Fitting a nanobody to the charged strands and loops of a UPF0179 protein

The site considered here mixes two kinds of chemistry. Hydrophobic side chains lie among arginines, lysine and glutamates, so a binder must cover the nonpolar surface without stranding the neighboring charges away from water. The target is UPF0179 protein AYL31_009120 from an unclassified Candidatus Bathyarchaeota archaeon, and the sequence may represent one domain of it.

Target sequence: MGGENLGRERRHIITLIGPGQAKLGMRFLHKGGTPKCEDCQYRRVCIENLEPGRIYKIVGVREKTLFCDAYGMEMVVVEVSESEVEAAIPSGSAIEGAIISFKTPECMEDDCENYRLCFPEGLKNGDRSQILEVDGSLRCRLGIPLRRVRLLRVRS

Starting nanobody: EVQLVESGGGLVQAGGSLRLSCAASGFIFNIFEETWYRQAPGKEREWVAAILLGRVIHYADSVKGRFTISRDNSKNTVYLQMNSLKPEDTAVYYCNVEIILKDGYYDEYWGQGTQVTVSS

Structure prediction before any mutation:
Amino acid sequence: MGGENLGRERRHIITLIGPGQAKLGMRFLHKGGTPKCEDCQYRRVCIENLEPGRIYKIVGVREKTLFCDAYGMEMVVVEVSESEVEAAIPSGSAIEGAIISFKTPECMEDDCENYRLCFPEGLKNGDRSQILEVDGSLRCRLGIPLRRVRLLRVRS
Amino acid sequence: EVQLVESGGGLVQAGGSLRLSCAASGFIFNIFEETWYRQAPGKEREWVAAILLGRVIHYADSVKGRFTISRDNSKNTVYLQMNSLKPEDTAVYYCNVEIILKDGYYDEYWGQGTQVTVSS
Repeated sequence: MGGENLGRERRHIITLIGPGQAKLGMRFLHKGGTPKCEDCQYRRVCIENLEPGRIYKIVGVREKTLFCDAYGMEMVVVEVSESEVEAAIPSGSAIEGAIISFKTPECMEDDCENYRLCFPEGLKNGDRSQILEVDGSLRCRLGIPLRRVRLLRVRS
Repeated sequence: EVQLVESGGGLVQAGGSLRLSCAASGFIFNIFEETWYRQAPGKEREWVAAILLGRVIHYADSVKGRFTISRDNSKNTVYLQMNSLKPEDTAVYYCNVEIILKDGYYDEYWGQGTQVTVSS
């Protein structure tokens, strides 16, 4: 029950993002700061609180802004969580609920229709990830049996 | 563990002044936002004044020019100086402190509130 426990909640990360992206459900790839951000007073809450190469989803928008000298604009305070990532994995590993070590294939087919699933943004080799959903089979040019899955990285 | 203790409330005549204090105990690092709210009987809670990363970012229209939010880092305390008080300022005043942890997650602390009563 509320009132008597004014405790804390630790489910979301606070960061800053441009107004055009500051919408619930919007996803973005965090690439780190530019060289102009190196001495920024907001670096700890804008850049360093997120891991580069990961996709985040906006789960809360606050009506507060801070001016960003690097981009010359007001940045919006938002709450984010790490996003699920769609990926292709070998069918033998595609067990809903299982935790796997994600690996990109040894494949040189950069024009393949499945390229973005086999080399998804937001995941790296060795990432421990939970399979949240197993979807349909994918046609692989190399004959590897693949399944489309939704993954959520877990911290080890 | 952090605890917030508000003080400085009380009964004052219209036109008078009060200074509210919100003192934090324990270790406070990486303060992100410090806020005063108030809630009068039968009304919704009002966002009165706020400091975000050391910058004053908000005063409610009803208090602009009369109230000043400030912080004393040496005492780990945030203040609300309330001048030219009006009966409409009668409320319980709450302080709120938000911090951001090294991993980007936040914690939020509330005080228990202090009553301010302004008589005509």

Every structure here is a model, and every statement about binding is a prediction drawn from a modeled interface, not a measurement. Residues are numbered sequentially along each chain, without an antibody numbering scheme.

In the starting model, the binder's Phe32, in CDR1, rests against the target's Ile14, Val45 and Val77. Binder residues Glu33 and Glu98 form salt bridges with target Lys64 and Arg62, respectively, and CDR3 runs along the target from Arg8 to Ile14. Replacements are always in the binder, and each variant is built on and compared with the running best, initially this starting design.

V56T changes a CDR2 valine that has no consistent contact with the target. The variant is predicted to gain affinity and becomes the running best. Thr56 lies against target Leu66, and the binder settles into a different position: its Phe32 also reaches Leu66, while its Asn30 and Trp47 hydrogen-bond to target Arg44 and Glu63. Binder Ile100 and Gly104 lose their contacts with target Ile14. Threonine is a polar counterpart of valine with much the same shape, and the benefit may lie in the overall reseating.

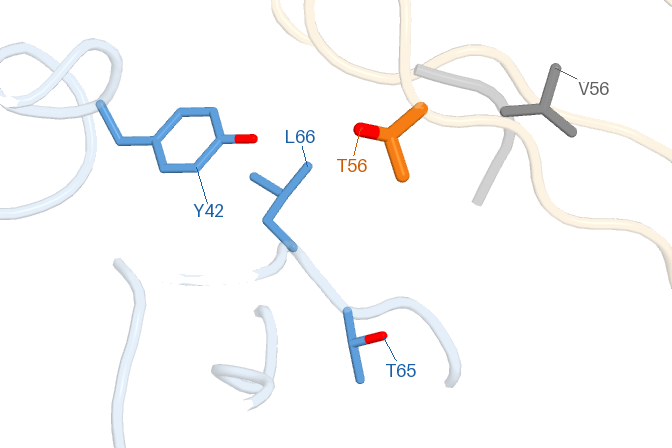
V56T near target Tyr42, Thr65 and Leu66, with the old binder laid onto the new pose, the old side chain gray, the new one orange and target residues blue. The close-ups each come from a single predicted structure, whose polar contacts are dashed; a bond that most other predictions lack is treated as absent in the text.

N30D puts a negative charge in CDR1, where Asn30 hydrogen-bonds to target Arg44. Computationally, this variant binds comparably to the running best, and it is not adopted. Asp30 forms a salt bridge with the same arginine. The greater cost of stripping water from a charged group may cancel the added attraction.

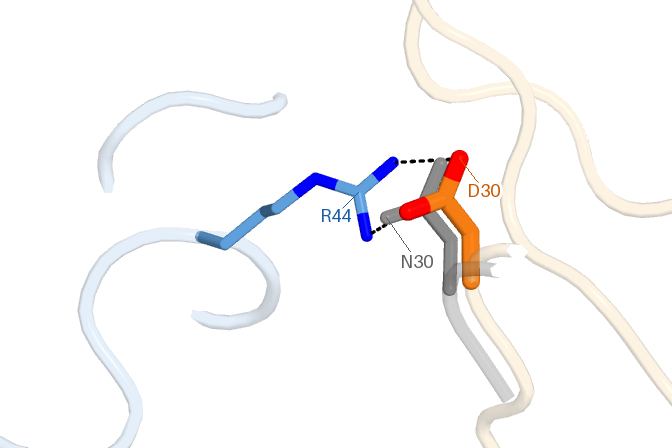
N30D beside target Arg44.

G104H adds a side chain in CDR3, where glycine only grazes target His12, Ile13, Ile14 and Asn49. Predicted affinity after G104H stands above that of the running best, and the replacement is carried forward. His104 lies against target Asn49, and the binder moves again. Its Ile100 returns to target Ile14 but leaves Val45, its Asp103 pairs with target Arg11, and its Asn30 loses the hydrogen bond to Arg44. The polar ring probably fills space that glycine leaves empty, beside a suitably polar neighbor.

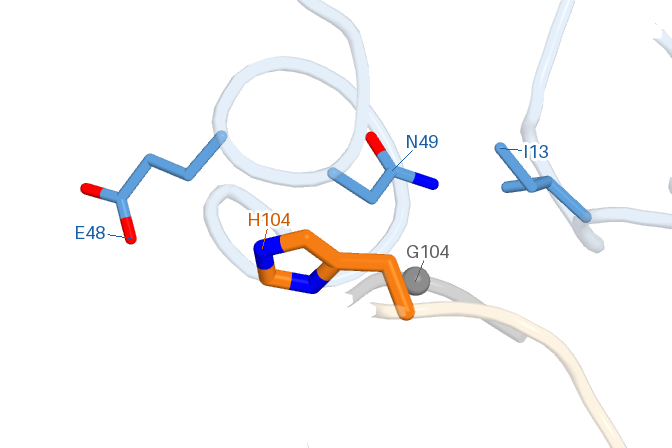
G104H with target Ile13, Glu48 and Asn49.

F32Y+Y105Q alters two aromatic residues. Phe32 covers target Ile14, Val45 and Val77, and Tyr105 in CDR3 lies along target Arg11, His12 and Ile13. This variant is predicted to be a far weaker binder than the running best and is discarded. The modeling finds no reliable placement for it. A hydroxyl pushed into the hydrophobic patch could be costly, as could the loss of the ring at 105, but the pair does not separate these effects.

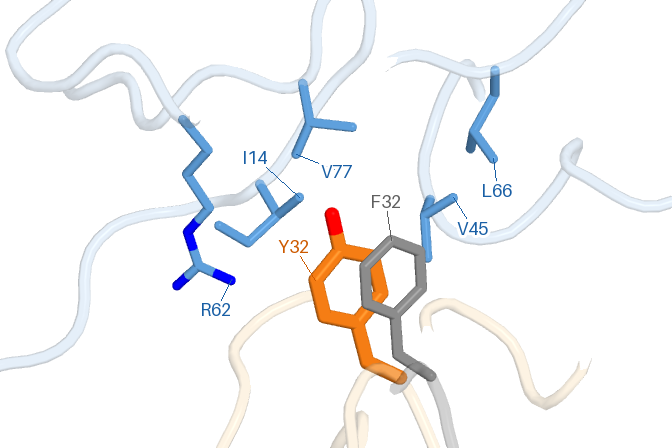
F32Y among target Ile14, Val45, Arg62, Leu66 and Val77.

D103S removes the CDR3 carboxylate that pairs with target Arg11. The variant keeps its predicted affinity, and the running best is unchanged. Ser103 makes no lasting contact, which suggests that this salt bridge contributes little net stability.

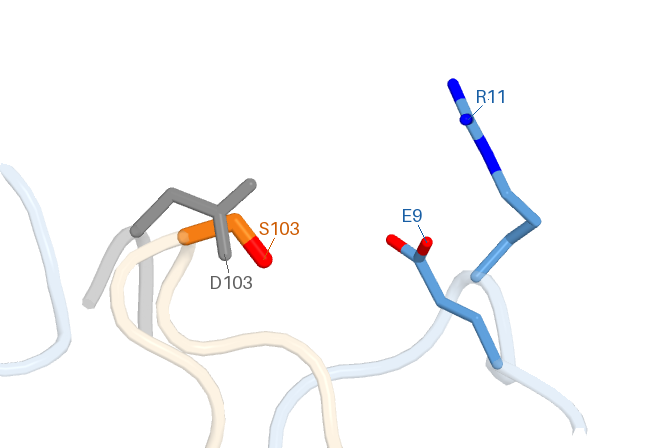
D103S near target Glu9 and Arg11.

L52F+D107M enlarges CDR2 Leu52, which touches target Lys64 and Leu66, and replaces CDR3 Asp107, which by now has no persistent partner. Computationally, the variant binds unfavorably compared with the running best, so it is set aside. Phe52 touches the same residues as leucine, and Met107 spreads over target Gly7, Arg8 and Glu9. The binder is displaced, gaining a hydrogen bond from Thr56 to target Tyr42 but losing the close fit of Glu33 against target Lys64 and of His58 against Thr65. Added bulk may disturb the seating, though either replacement could be responsible.

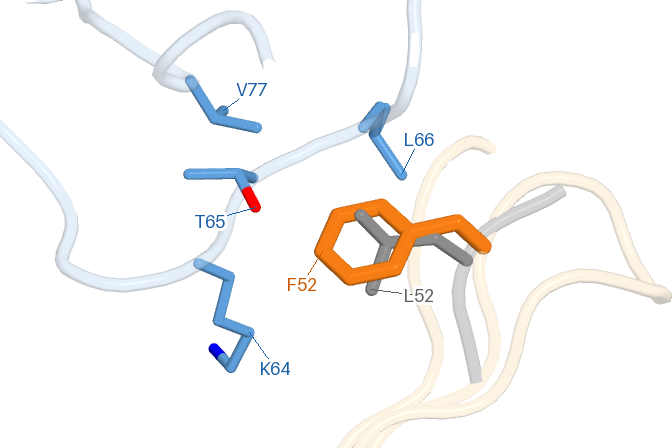
L52F with target Lys64, Thr65, Leu66 and Val77.

R55K+D107S changes CDR2 Arg55, which hydrogen-bonds to target Gln41, together with the unpartnered Asp107. Predicted affinity stands above that of the running best, and both replacements are retained. Lys55 preserves the bond to Gln41, and Ser107 hydrogen-bonds to the backbone of target Arg8. Binder Tyr106 gains a backbone-to-backbone hydrogen bond with target Arg10, and binder Leu101 meets target Glu9. Binder Asp103 gives up Arg11 and ends up near the like-charged Glu9. Closer pairing of CDR3 with the target strand plausibly outweighs that repulsion, but neither replacement can be credited alone.

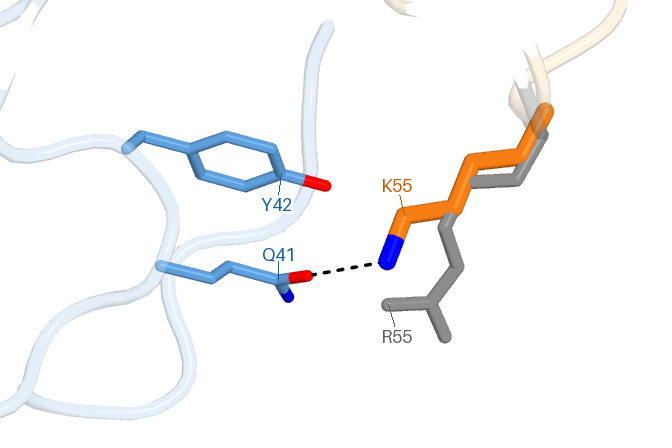
R55K beside target Gln41 and Tyr42.

G54L+I57T changes two CDR2 residues, neither of which holds a regular contact with the target in the running best. The variant is predicted to be a much weaker binder and is dropped. No dependable arrangement of the complex emerges, so contacts cannot explain the result, although an effect on loop shape is possible.

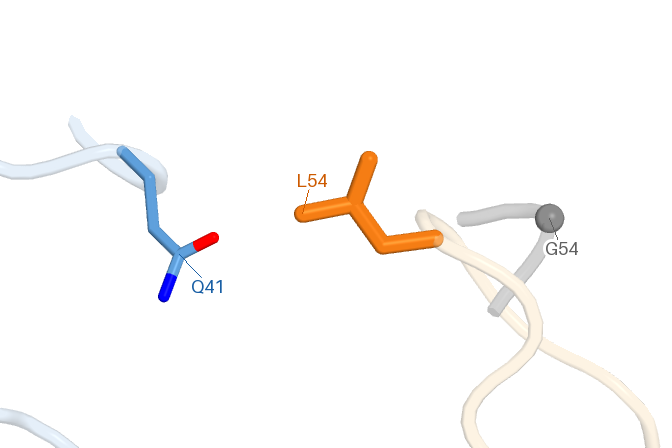
G54L near target Gln41, with the variant laid onto the earlier design's pose.

G54L alone replaces the same noncontacting glycine. This variant loses predicted affinity, less severely than the pair, and is not kept. Leu54 also stays clear of the target, yet binder Ile100 loses its contact with target Ile14, and binder Asp103 moves away from Glu9. Glycine can adopt backbone angles that strain other residues, so leucine may distort the CDR2 turn, with consequences across the interface.

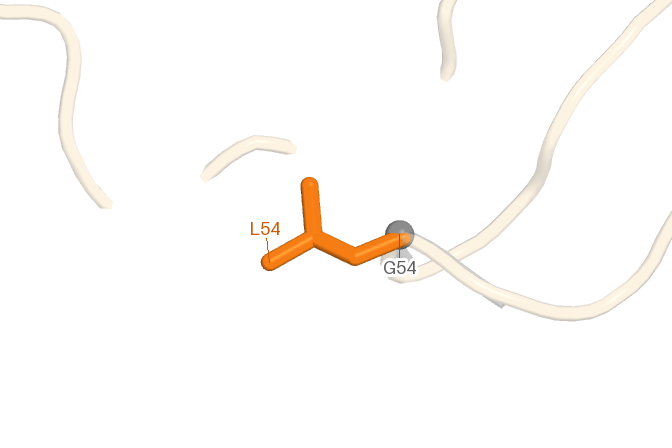
G54L, with no target residue close enough to be drawn.

E98Q neutralizes the CDR3 glutamate that forms a salt bridge with target Arg62. Computationally, the variant binds about as well as the running best, which stays in place. Gln98 hydrogen-bonds to Arg62, so a neutral polar partner appears sufficient here.

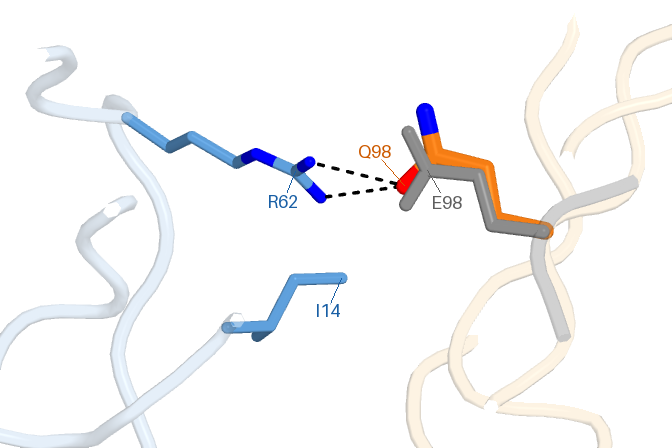
E98Q with target Ile14 and Arg62.

S107P replaces the serine that hydrogen-bonds to the backbone of target Arg8. Predicted affinity falls far below that of the running best, and serine stays. Pro107 only brushes target Asn5, and the binder repositions, separating its Ile100 from target Ile14 and its Leu101 from Glu9. Proline has neither a hydroxyl nor a backbone NH to donate, and its ring restricts the chain, which probably suits it poorly to lying alongside a strand.

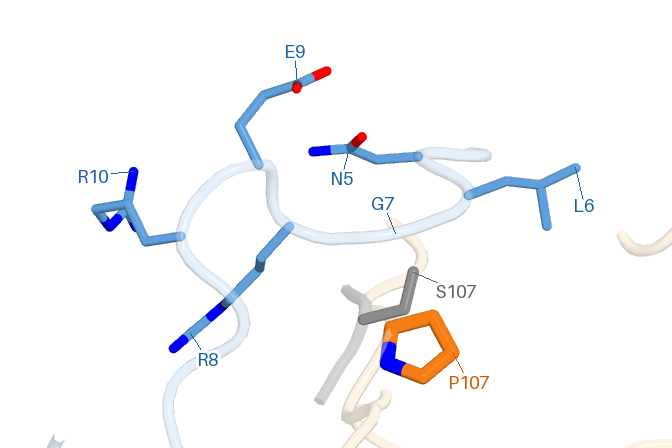
S107P beside the target segment from Asn5 to Arg10.

Y105L substitutes an aliphatic side chain for the ring that spans target Arg11, His12 and Ile13. The variant is predicted to be a weaker binder than the running best and is not taken further. Leu105 still touches Arg11 and His12 but misses Ile13, and a new contact between binder Trp110 and target Asn5 does not make up the difference. Leucine seems to lack the reach and flat face that this surface favors.

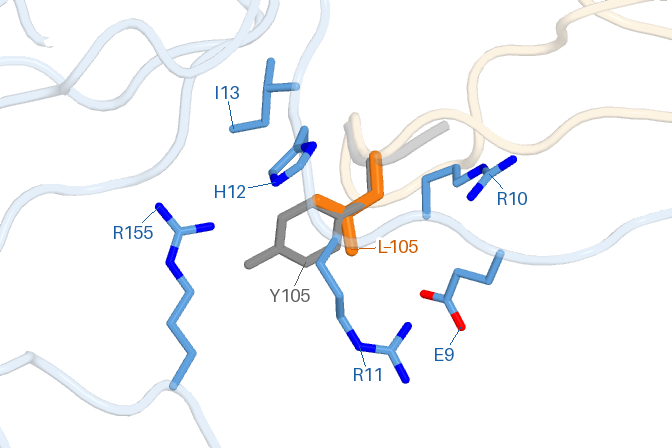
Y105L with target residues Glu9 through Ile13 and Arg155.

G54L+E98Q combines replacement of the noncontacting CDR2 glycine with neutralization of the glutamate paired with target Arg62. The variant loses a great deal of predicted affinity and is rejected. It cannot be placed on the target with confidence. The separate variants point to Leu54 as the main liability, but the larger loss suggests that Gln98 is less easily tolerated in an already disturbed interface.

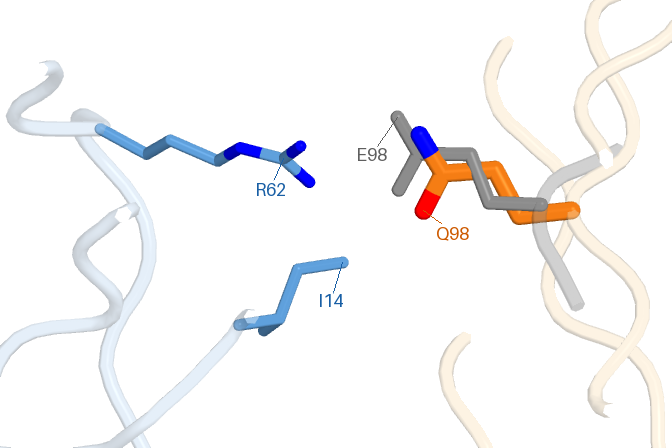
E98Q near target Ile14 and Arg62, with the variant laid onto the earlier design's pose.

I100F enlarges the CDR3 residue that rests on target Ile14. Computationally, this variant binds far less favorably than the running best, so isoleucine remains. Phe100 touches both Ile14 and Val45, but binder Tyr106 loses its backbone hydrogen bond with target His12 and its contact with Glu79. The ring may wedge CDR3 away from the strand, costing more than the extra hydrophobic contact returns.

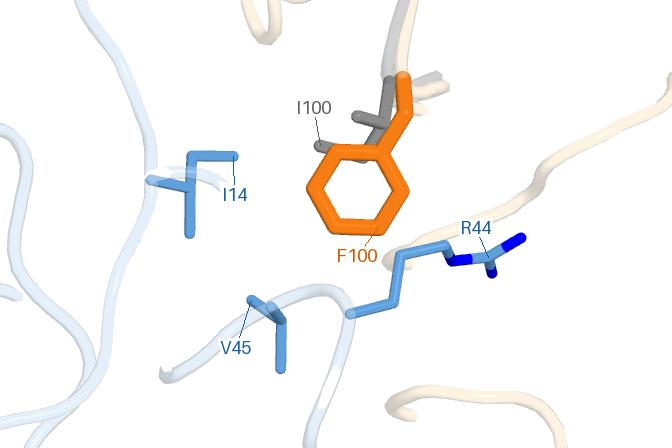
I100F among target Ile14, Arg44 and Val45.

Y105F removes the hydroxyl from the tyrosine lying along target Arg11, His12 and Ile13. Predicted affinity stands level with that of the running best, which keeps its tyrosine. Phe105 preserves these contacts. Taken with the leucine variant, this suggests that the ring matters and the hydroxyl is dispensable.

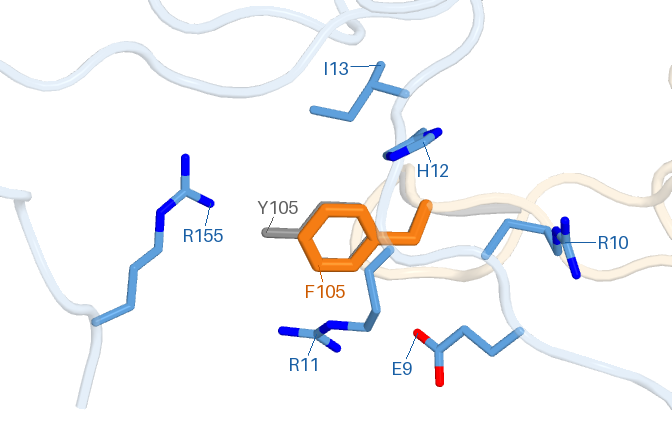
Y105F with target residues Glu9 through Ile13 and Arg155.

I57T+E98Q changes the noncontacting Ile57 along with Glu98, the partner of target Arg62. The variant is predicted to be about as effective a binder as the running best and does not displace it. Thr57 remains out of contact, and Gln98 again hydrogen-bonds to Arg62. Each replacement has also appeared in a severely weakened variant with G54L, so their tolerance here further implicates the loss of Gly54.

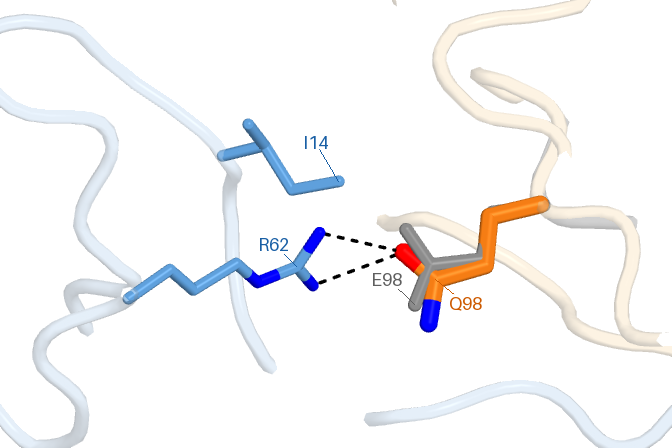
E98Q alongside target Ile14 and Arg62.

The best design overall carries R55K+V56T+G104H+D107S. It is predicted to bind far better than the starting nanobody, and its interface is modeled with confidence.

Final nanobody: EVQLVESGGGLVQAGGSLRLSCAASGFIFNIFEETWYRQAPGKEREWVAAILLGKTIHYADSVKGRFTISRDNSKNTVYLQMNSLKPEDTAVYYCNVEIILKDHYYSEYWGQGTQVTVSS

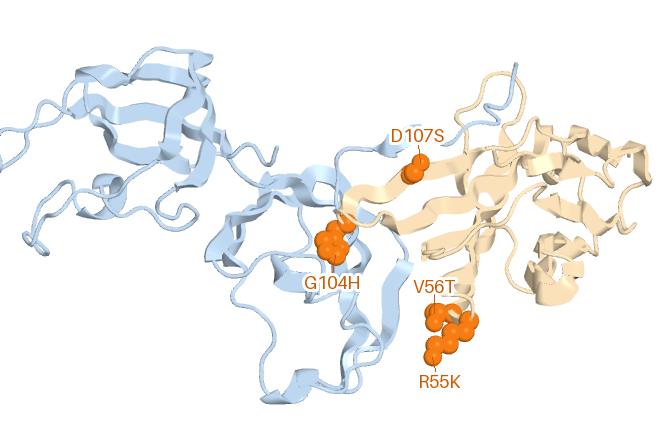
The final complex, with the target pale blue, the binder pale orange and the side chains that differ from the start shown as orange spheres.

The predictions favor a binder whose CDR3 lies closely along the target strand, with binder Tyr106 and Glu108 making backbone hydrogen bonds to target Arg8, Arg10 and His12. Within that loop they favor isoleucine at 100 against target Ile14, histidine at 104 against Ile13 and Asn49, an aromatic ring at 105, and serine at 107, which was adopted together with Lys55. Binder Phe32 covers the hydrophobic patch of Ile14, Val45 and Val77, while Leu52 and Thr56 meet target Leu66, although the replacements at 32 and 52 were tested only in pairs.

Charge is more negotiable in these models. Neutral polar residues serve about as well as acidic ones at binder positions 30, 98 and 103. The changes to avoid are an aromatic ring at 100, leucine at 105, proline at 107 and leucine in place of Gly54, which appears to support the interface without touching the target.